Target, a bacterial plasmid stabilization system protein: MKWSHTRRSRRDYDTAPSTVQAAFEKQLQLLLKDPHHPSLRTKKYQGADNIWQARVNRDWRFYFLIEANVYTILAIIPHPK

Starting antibody Fv, numbered sequentially along each chain: VH: QVQLQESGAEVMKPGASVKISCKATGYTYTWDTAEWVKQRPGHGLEWIGEIIVSFGITYYNEKFKGKATFTADTSSNTAYMQLSSLTSEDSAVYYCARLIRDFQYWGQGTTLTVSS VL: DIELTQSPATLSVTPGDSVSLSCRASQSIDDYLHWYQQKSHESPRLLIKYASTLVSGIPSRFSGSGSGTDFTLSINSVETEDFGMYFCQQDLILPLTFGGGTKLEIK

Predicted complex (target, then binder):
Amino acid sequence: MKWSHTRRSRRDYDTAPSTVQAAFEKQLQLLLKDPHHPSLRTKKYQGADNIWQARVNRDWRFYFLIEANVYTILAIIPHPK
Amino acid sequence: QVQLQESGAEVMKPGASVKISCKATGYTYTWDTAEWVKQRPGHGLEWIGEIIVSFGITYYNEKFKGKATFTADTSSNTAYMQLSSLTSEDSAVYYCARLIRDFQYWGQGTTLTVSS
Amino acid sequence: DIELTQSPATLSVTPGDSVSLSCRASQSIDDYLHWYQQKSHESPRLLIKYASTLVSGIPSRFSGSGSGTDFTLSINSVETEDFGMYFCQQDLILPLTFGGGTKLEIK
């Protein structure tokens, strides 16, 4: 699998705290290797858009699309309450 | 081909409210960020705020808090902006722009005229 | 708020001239600077993203450079269709902000 940022997720990453940046990088490597890894807590986000959610850390999530062989990162944001 | 269609021009009286729509077609994803921009002669382009359409998560420019309210309908792929308590200062062209993955698309603009 | 200062306010040129438009940010925005063209009675059109990346479908006579606080949009050999307004915009720090614009007009 390959991956890419969107304009939104690139901004999210670059403005996130350094601890969140490091956690996202680790979780992204896990996603590329094993999308079912328990640490990711990967699940389908609501709707018919094929949008997926995975865990960055306790307080942060990232969202992505799966298309062919590419994970497209949509956002990296604090978990809505 | 992605196209954004805004609602048509509006003539409103002071004190009224208006709801401007921004519908995306030719696009099968509902994940995007809708940006709202105000343009007046002499004031350039002003960012009003944004909504992450699939989540309903909103961010407002402080200048427009209390003036603008964003909503979205993911089933119709339509973002909305409501402007309340209209004054002549609200007379402008309002653009929606949709940031869809790595591409940006603009609506045709909605001209709002507020006059007594 | 990040202020974007565009200069000059107006450029009067003849088709075939090469021009440079300046955008200066009040603080570093890394490469989060984008350039738009707006012709009369039209919506803005994205030309350059991330300071220097040409958007697909935009003519190669457009180019961008800079990072941090100082950015330049260049048009090599202006064509008649290029006349109009040019805006820079930053999206690193909310609120998103636009420059005041540079008008490119026929001499």

The site had a helical part rich in positive charge (Arg7, Arg8, Arg10, Arg11) and a strand surface carrying Ile51, Tyr63, Leu74, Ile77 and the acidic Glu67, with Tyr45 in a loop. All structures and binding effects here were computed, and none was measured. Each step was compared with the template, meaning the best design up to that point.

## Step 1: heavy position 55

Heavy F55L replaced a CDR-H2 phenylalanine that lay against target Tyr45, Tyr63 and Ile77. The variant was predicted to bind far more tightly and became the template. Leucine kept both tyrosines and gave up Ile77, so a smaller, flexible hydrophobe may have fitted better than a rigid ring.

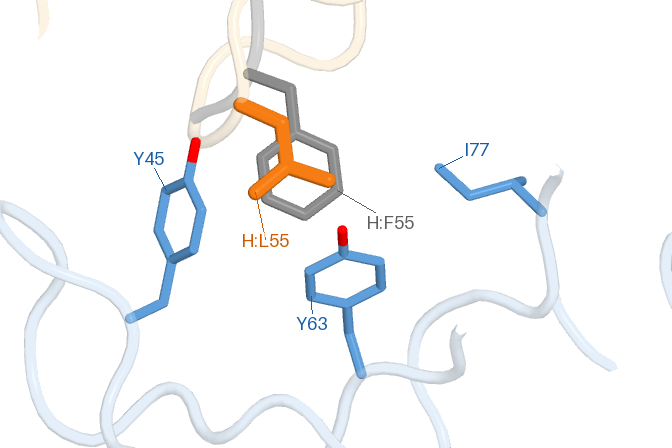
Heavy F55L by target Tyr45, Tyr63 and Ile77, with the old side chain gray, the new one orange and the target blue. Only one of the repeated predictions is pictured each time, with dashes for its possible hydrogen bonds; the discussion ignores those that don't recur across predictions.

## Step 2: CDR-H2 and CDR-L1

Next came heavy S54Y/L55F and light D30S/D31S. Heavy Ser54 had grazed target Tyr45 and Ile51, and Leu55 had met the two tyrosines. Light Asp30 had no lasting contact, while Asp31 paired with target Arg10. With these swaps in place, predicted binding fell. Heavy Tyr54 reached the target's Tyr45–Ala48 loop, but restoring phenylalanine and losing the Arg10 salt bridge probably outweighed that.

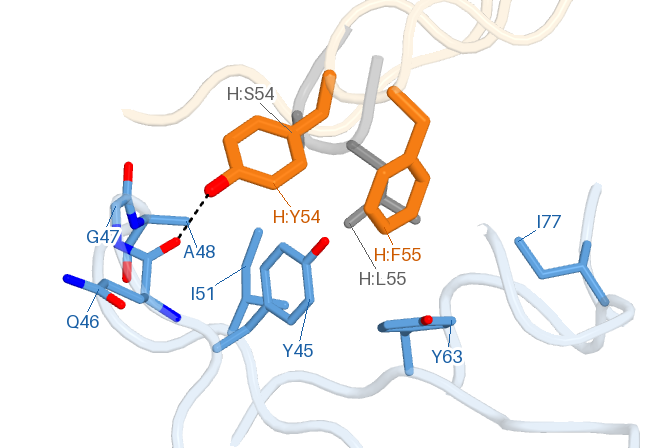
Heavy S54Y/L55F with target Tyr45 through Ala48, Tyr63 and Ile77.

## Step 3: light position 91

Light D91N neutralized a CDR-L3 aspartate that formed a salt bridge with target Arg7. For this binder, the swap greatly hindered modelled binding. Asparagine hydrogen-bonded to Arg11 instead, apparently a poor trade for an ion pair in this template.

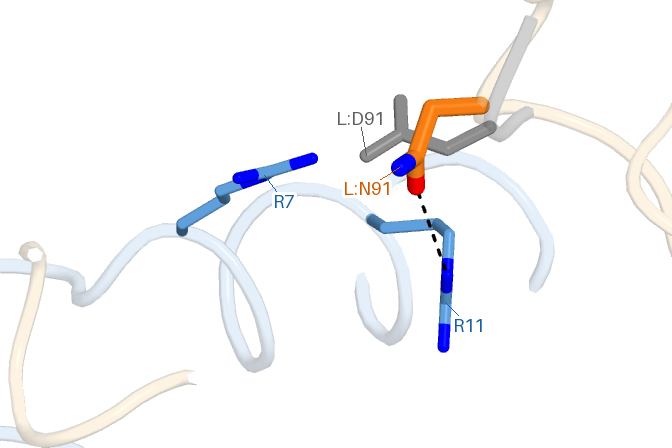
Light D91N with target Arg7 and Arg11.

## Step 4: aromatic swaps

Heavy W31F/I52Y/D102Y came with light Y32W. Heavy Trp31 (CDR-H1) had covered the target's hydrophobic strand surface, Ile52 had touched Arg8, and Asp102 (CDR-H3) had bonded to the Arg7 backbone. Light Tyr32 (CDR-L1) had engaged target Arg10, Arg11 and Asp14. The set was predicted to be a major setback. No reliable pose emerged, so crowding by the larger rings was only a guess.

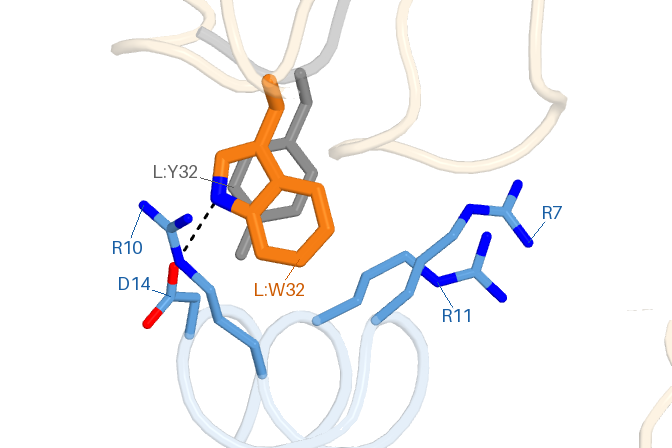
Light Y32W near target Arg7, Arg10, Arg11 and Asp14.

## Step 5: arginines in both chains

This step combined heavy I52R/Y59H with light Y32R/I93L. Heavy Ile52 and, faintly, Tyr59 had touched target Arg8; light Tyr32 had lain along the helix, and Ile93 had no stable contact. The swaps sharply destabilized the computed complex. Its pose was uncertain, but arginines facing an arginine-rich helix plausibly brought repulsion.

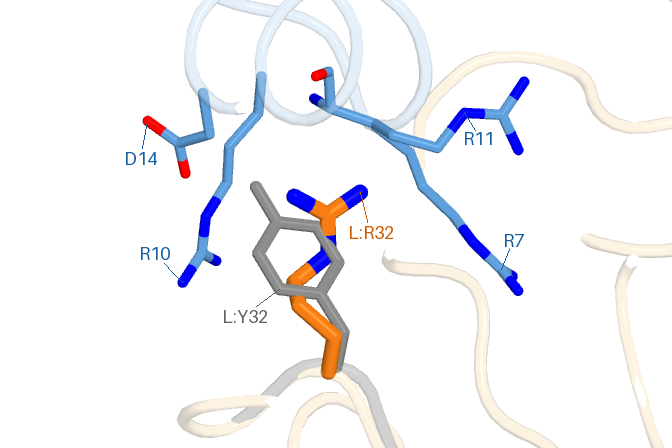
Light Y32R overlaid on the template's pose, near target Arg10, Arg11 and Asp14.

## Step 6: across the heavy loops

In heavy Y29F/I52T/L55F/R101K, the outgoing Tyr29 had brushed target Asp49, Ile52 had met Arg8, Leu55 the tyrosines, and Arg101 both Leu65 and Glu67. The variant was predicted to bind far less tightly. It could not be placed with confidence, and only the return to Phe55 was already known to be unfavorable in the models.

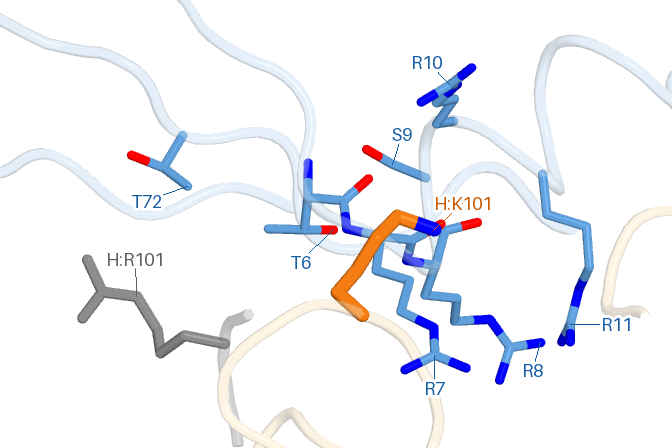
Heavy R101K overlaid on the template's pose, with target Thr6 through Arg11 and Thr72.

## Step 7: light position 32

Light Y32N removed a tyrosine that rested on target Arg11 and Asp14 and hydrogen-bonded to Asp14 and the Arg10 backbone. With it in place, computed binding dropped. Asparagine only skimmed Asp14, probably being too short to do the ring's job in this pose.

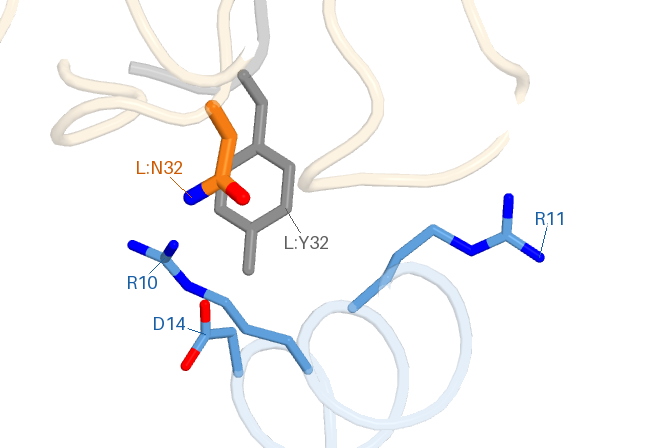
Light Y32N with target Arg10, Arg11 and Asp14.

## Step 8: CDR-H1 and the light loops

Heavy W31N was joined by light Y32N/D91N/L94E. Heavy Trp31 had covered target Ile51, Tyr63, Leu74 and Ala75. Light Tyr32 had held the helix, Asp91 had paired with Arg7, and Leu94 (CDR-L3) had just reached Arg11. Together the swaps helped predicted binding, and this became the template.

The pose shifted. Light Glu94 formed salt bridges with target Arg8 and Arg11, Asn91 bonded to Arg11, and Asn32 made only glancing contact. Heavy Asn31 met target Thr72, while Leu55 gained Leu74 and a backbone hydrogen bond to Tyr45. Light Y32N and D91N had each hurt alone, so context mattered. The new salt bridges were a plausible compensation, though no swap could be credited separately.

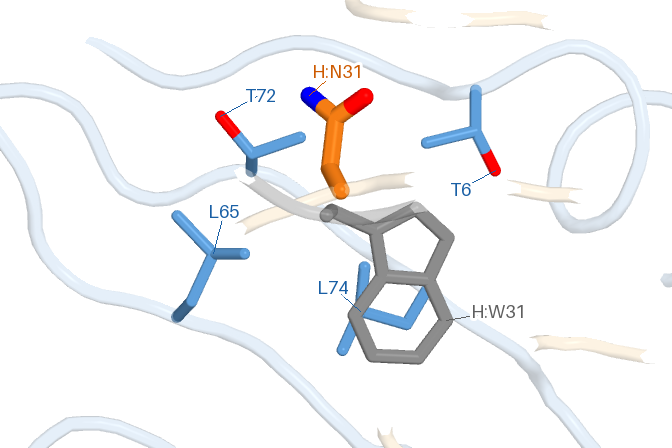
Heavy W31N, with the old binder overlaid on the new pose, near target Thr6, Leu65, Thr72 and Leu74.

## Step 9: around the target helix

Heavy I52E/Q104Y accompanied light N32R/Y50Q. Heavy Ile52 had leaned on target Arg8 and Gln104 (CDR-H3) had grazed Arg7. Light Asn32 had skimmed Arg10 and Asp14, and Tyr50 (CDR-L2) had rested on Arg10. The models made this a severe setback, with no trustworthy pose. Lost packing and a positive charge near Arg10 were possible causes.

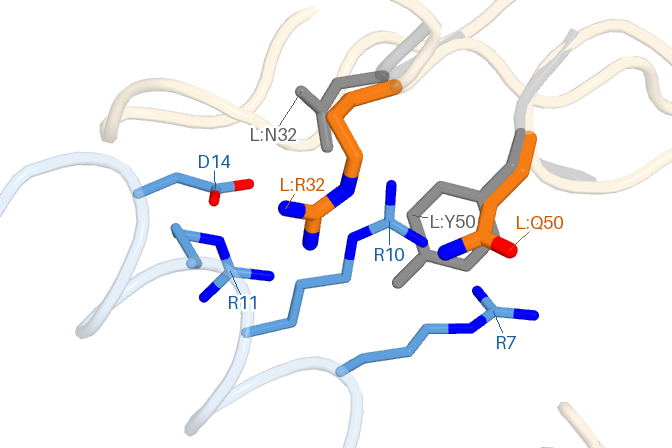
Light N32R/Y50Q overlaid on the template's pose, near target Arg7, Arg10, Arg11 and Asp14.

## Step 10: heavy position 101

Heavy R101L replaced the CDR-H3 arginine paired with target Glu67. It destabilized the predicted complex. Leucine found no steady partner, suggesting that the salt bridge had been useful.

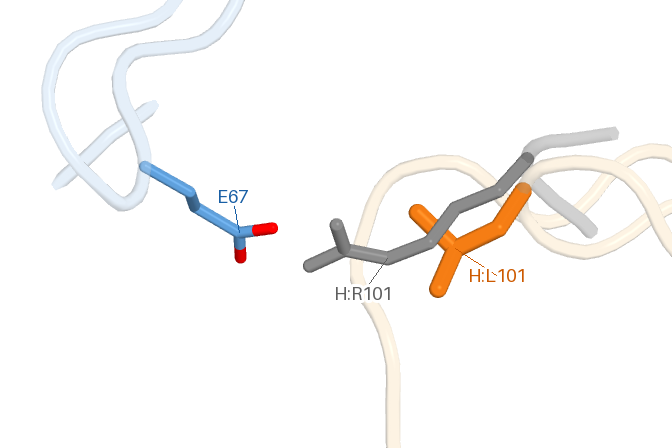
Heavy R101L with target Glu67.

## Step 11: heavy position 99

Heavy L99D changed a CDR-H3 leucine lying against target Arg7. The variant was expected to bind about as tightly, and the template stayed. Aspartate kept the contact and added a salt bridge, perhaps offset by the cost of stripping water from the charges.

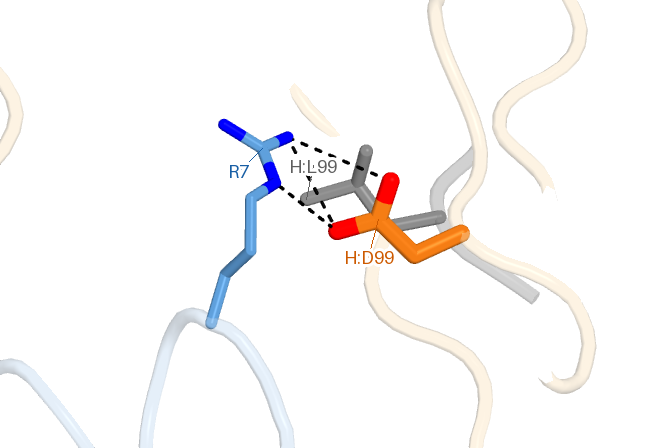
Heavy L99D with target Arg7.

## Step 12: CDR-H2 and CDR-L3

Heavy S54K/I57T came with light L92M/L96Y. Heavy Ser54 had sat against target Ile51 and Ile57 had brushed Ile77; light Leu92 had skimmed the helix and Leu96 had pressed on Arg11. With these in place, modelled binding fell steeply. The longer side chains may have lacked room, but there was no dependable pose to check.

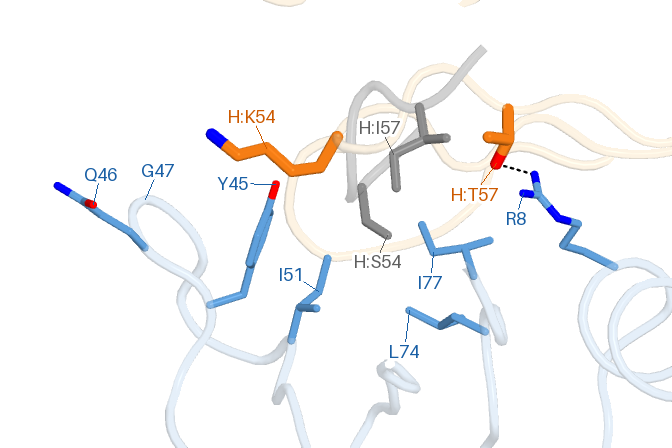
Heavy S54K/I57T near target Tyr45, Ile51, Leu74 and Ile77.

## Step 13: glycines in CDR-H2

Heavy I52R/S54G/L55G was paired with light Y50F. The heavy residues had met target Arg8, Ile51 and the Tyr45/Tyr63/Leu74 patch respectively, and light Tyr50 had met Arg10. The set badly hindered predicted binding and left the pose unresolved. The glycines presumably removed packing and loosened the loop, while heavy Arg52 risked repelling target Arg8.

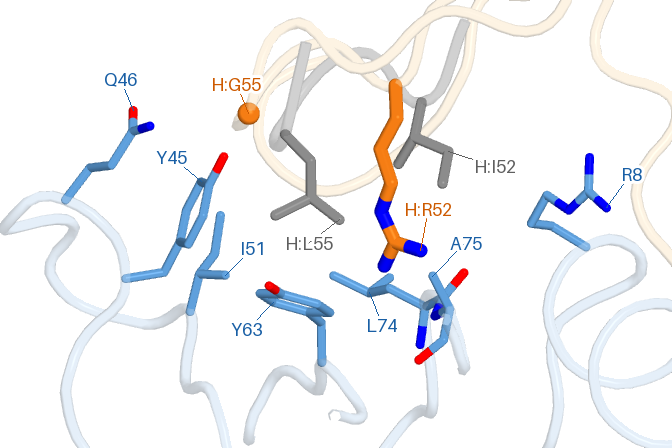
Heavy I52R/L55G overlaid on the template's pose, near target Arg8, Tyr45, Tyr63 and Leu74.

## Step 14: heavy position 104

Heavy Q104N shortened a glutamine at the fringe of target Arg7. It was predicted to be a setback. The faint contact persisted, and although heavy Asn31 lost target Thr72, the contacts offered no clear explanation.

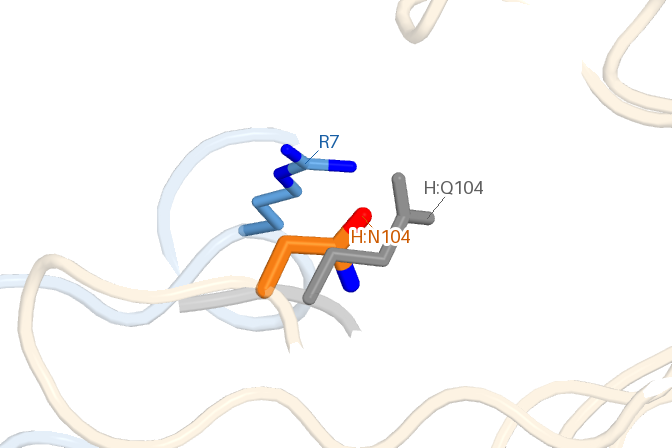
Heavy Q104N with target Arg7.

## Step 15: CDR-H2 with light position 96

Heavy E50D/L55W/I57L came with light L96I. Heavy Glu50 had bridged target Arg8 and Arg11, Leu55 had occupied the tyrosine patch, and Ile57 had grazed Ile77; light Leu96 had touched Arg11. The computed complex was strongly destabilized, with no convincing pose. A shorter acid may have fallen short of the arginines, and tryptophan may have been too bulky.

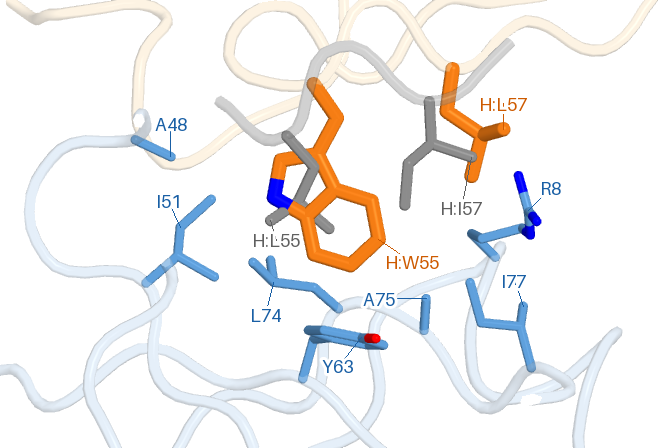
Heavy L55W/I57L near target Tyr63, Leu74 and Ile77.

## Step 16: heavy position 57

Heavy I57P replaced the CDR-H2 isoleucine that lightly touched target Ile77. The variant was predicted to bind much less tightly. Proline kept that touch, but nearby Leu55 lost target Leu74, so the constrained backbone may have distorted the loop.

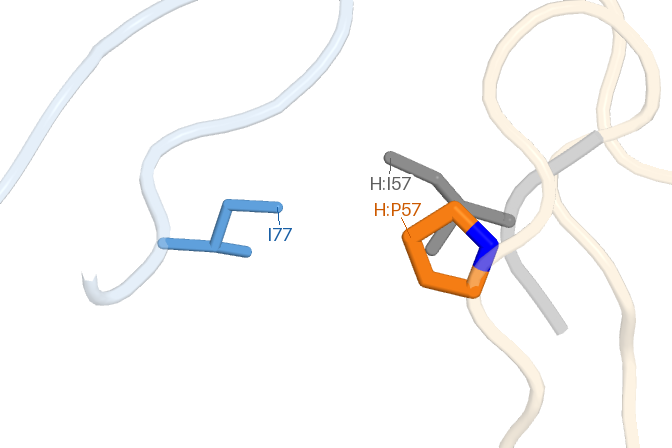
Heavy I57P with target Ile77.

## Step 17: heavy position 102

Heavy D102N neutralized a CDR-H3 aspartate with no persistent target contact in this template. With it in place, predicted binding plunged, and no pose was reliable. The contacts did not explain this; the charge might have supported the loop or attracted the basic helix from a distance.

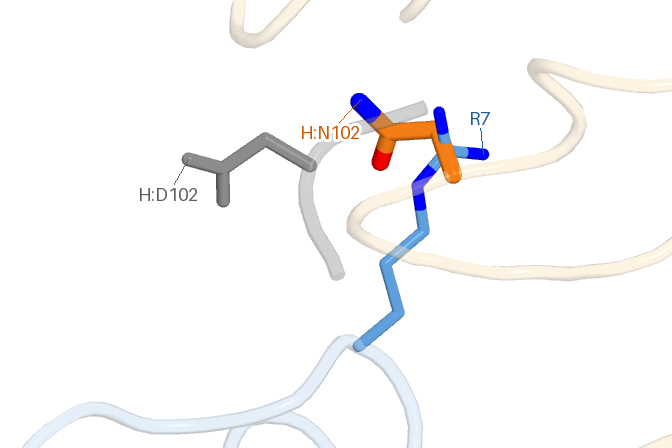
Heavy D102N overlaid on the template's pose, near target Arg7.

## Step 18: light position 94

Light E94V removed the glutamate bridging target Arg8 and Arg11. For this binder, it greatly hindered modelled binding. Valine only rested on Arg11, and heavy Tyr59 and light Leu96 lost their own arginine contacts, suggesting that the glutamate anchored this region.

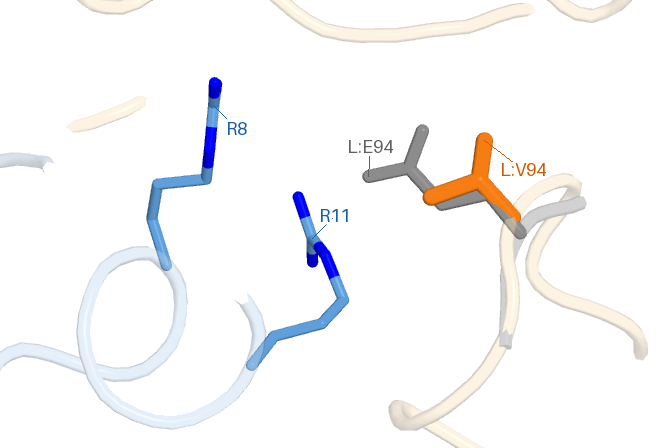
Light E94V with target Arg8 and Arg11.

## What the target wants

The best design came from step 8 and carried heavy W31N/F55L and light Y32N/D91N/L94E. It was predicted to bind far better than the start, with moderate confidence in its interface.

Final sequence: VH: QVQLQESGAEVMKPGASVKISCKATGYTYTNDTAEWVKQRPGHGLEWIGEIIVSLGITYYNEKFKGKATFTADTSSNTAYMQLSSLTSEDSAVYYCARLIRDFQYWGQGTTLTVSS VL: DIELTQSPATLSVTPGDSVSLSCRASQSIDDNLHWYQQKSHESPRLLIKYASTLVSGIPSRFSGSGSGTDFTLSINSVETEDFGMYFCQQNLIEPLTFGGGTKLEIK

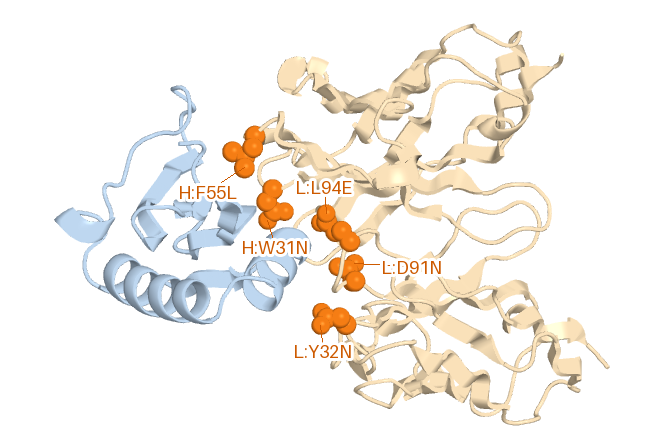
The final complex, with the target pale blue, the binder pale orange and the changed side chains as orange spheres.

The predictions favored acids facing the target's arginines: light Glu94 and heavy Glu50 at Arg8 and Arg11, and light Asp31 at Arg10, though only Glu94 was tested singly. They also favored heavy Arg101 opposite target Glu67, and leucine over phenylalanine at heavy 55, against Tyr45, Tyr63 and Leu74. Heavy Ile52, light Tyr50 and light Leu96 supplied packing on the arginines, while heavy 99 accepted leucine or aspartate.

The models argued against proline at heavy 57 and against asparagine in place of heavy Asp102 or Gln104, despite how little those residues touched the target. Added positive charge near the helix and extra bulk in CDR-H2 looked risky, but appeared only in combinations. Asparagines at light 32 and 91 were favored only as part of the set that included light Glu94 and heavy Asn31.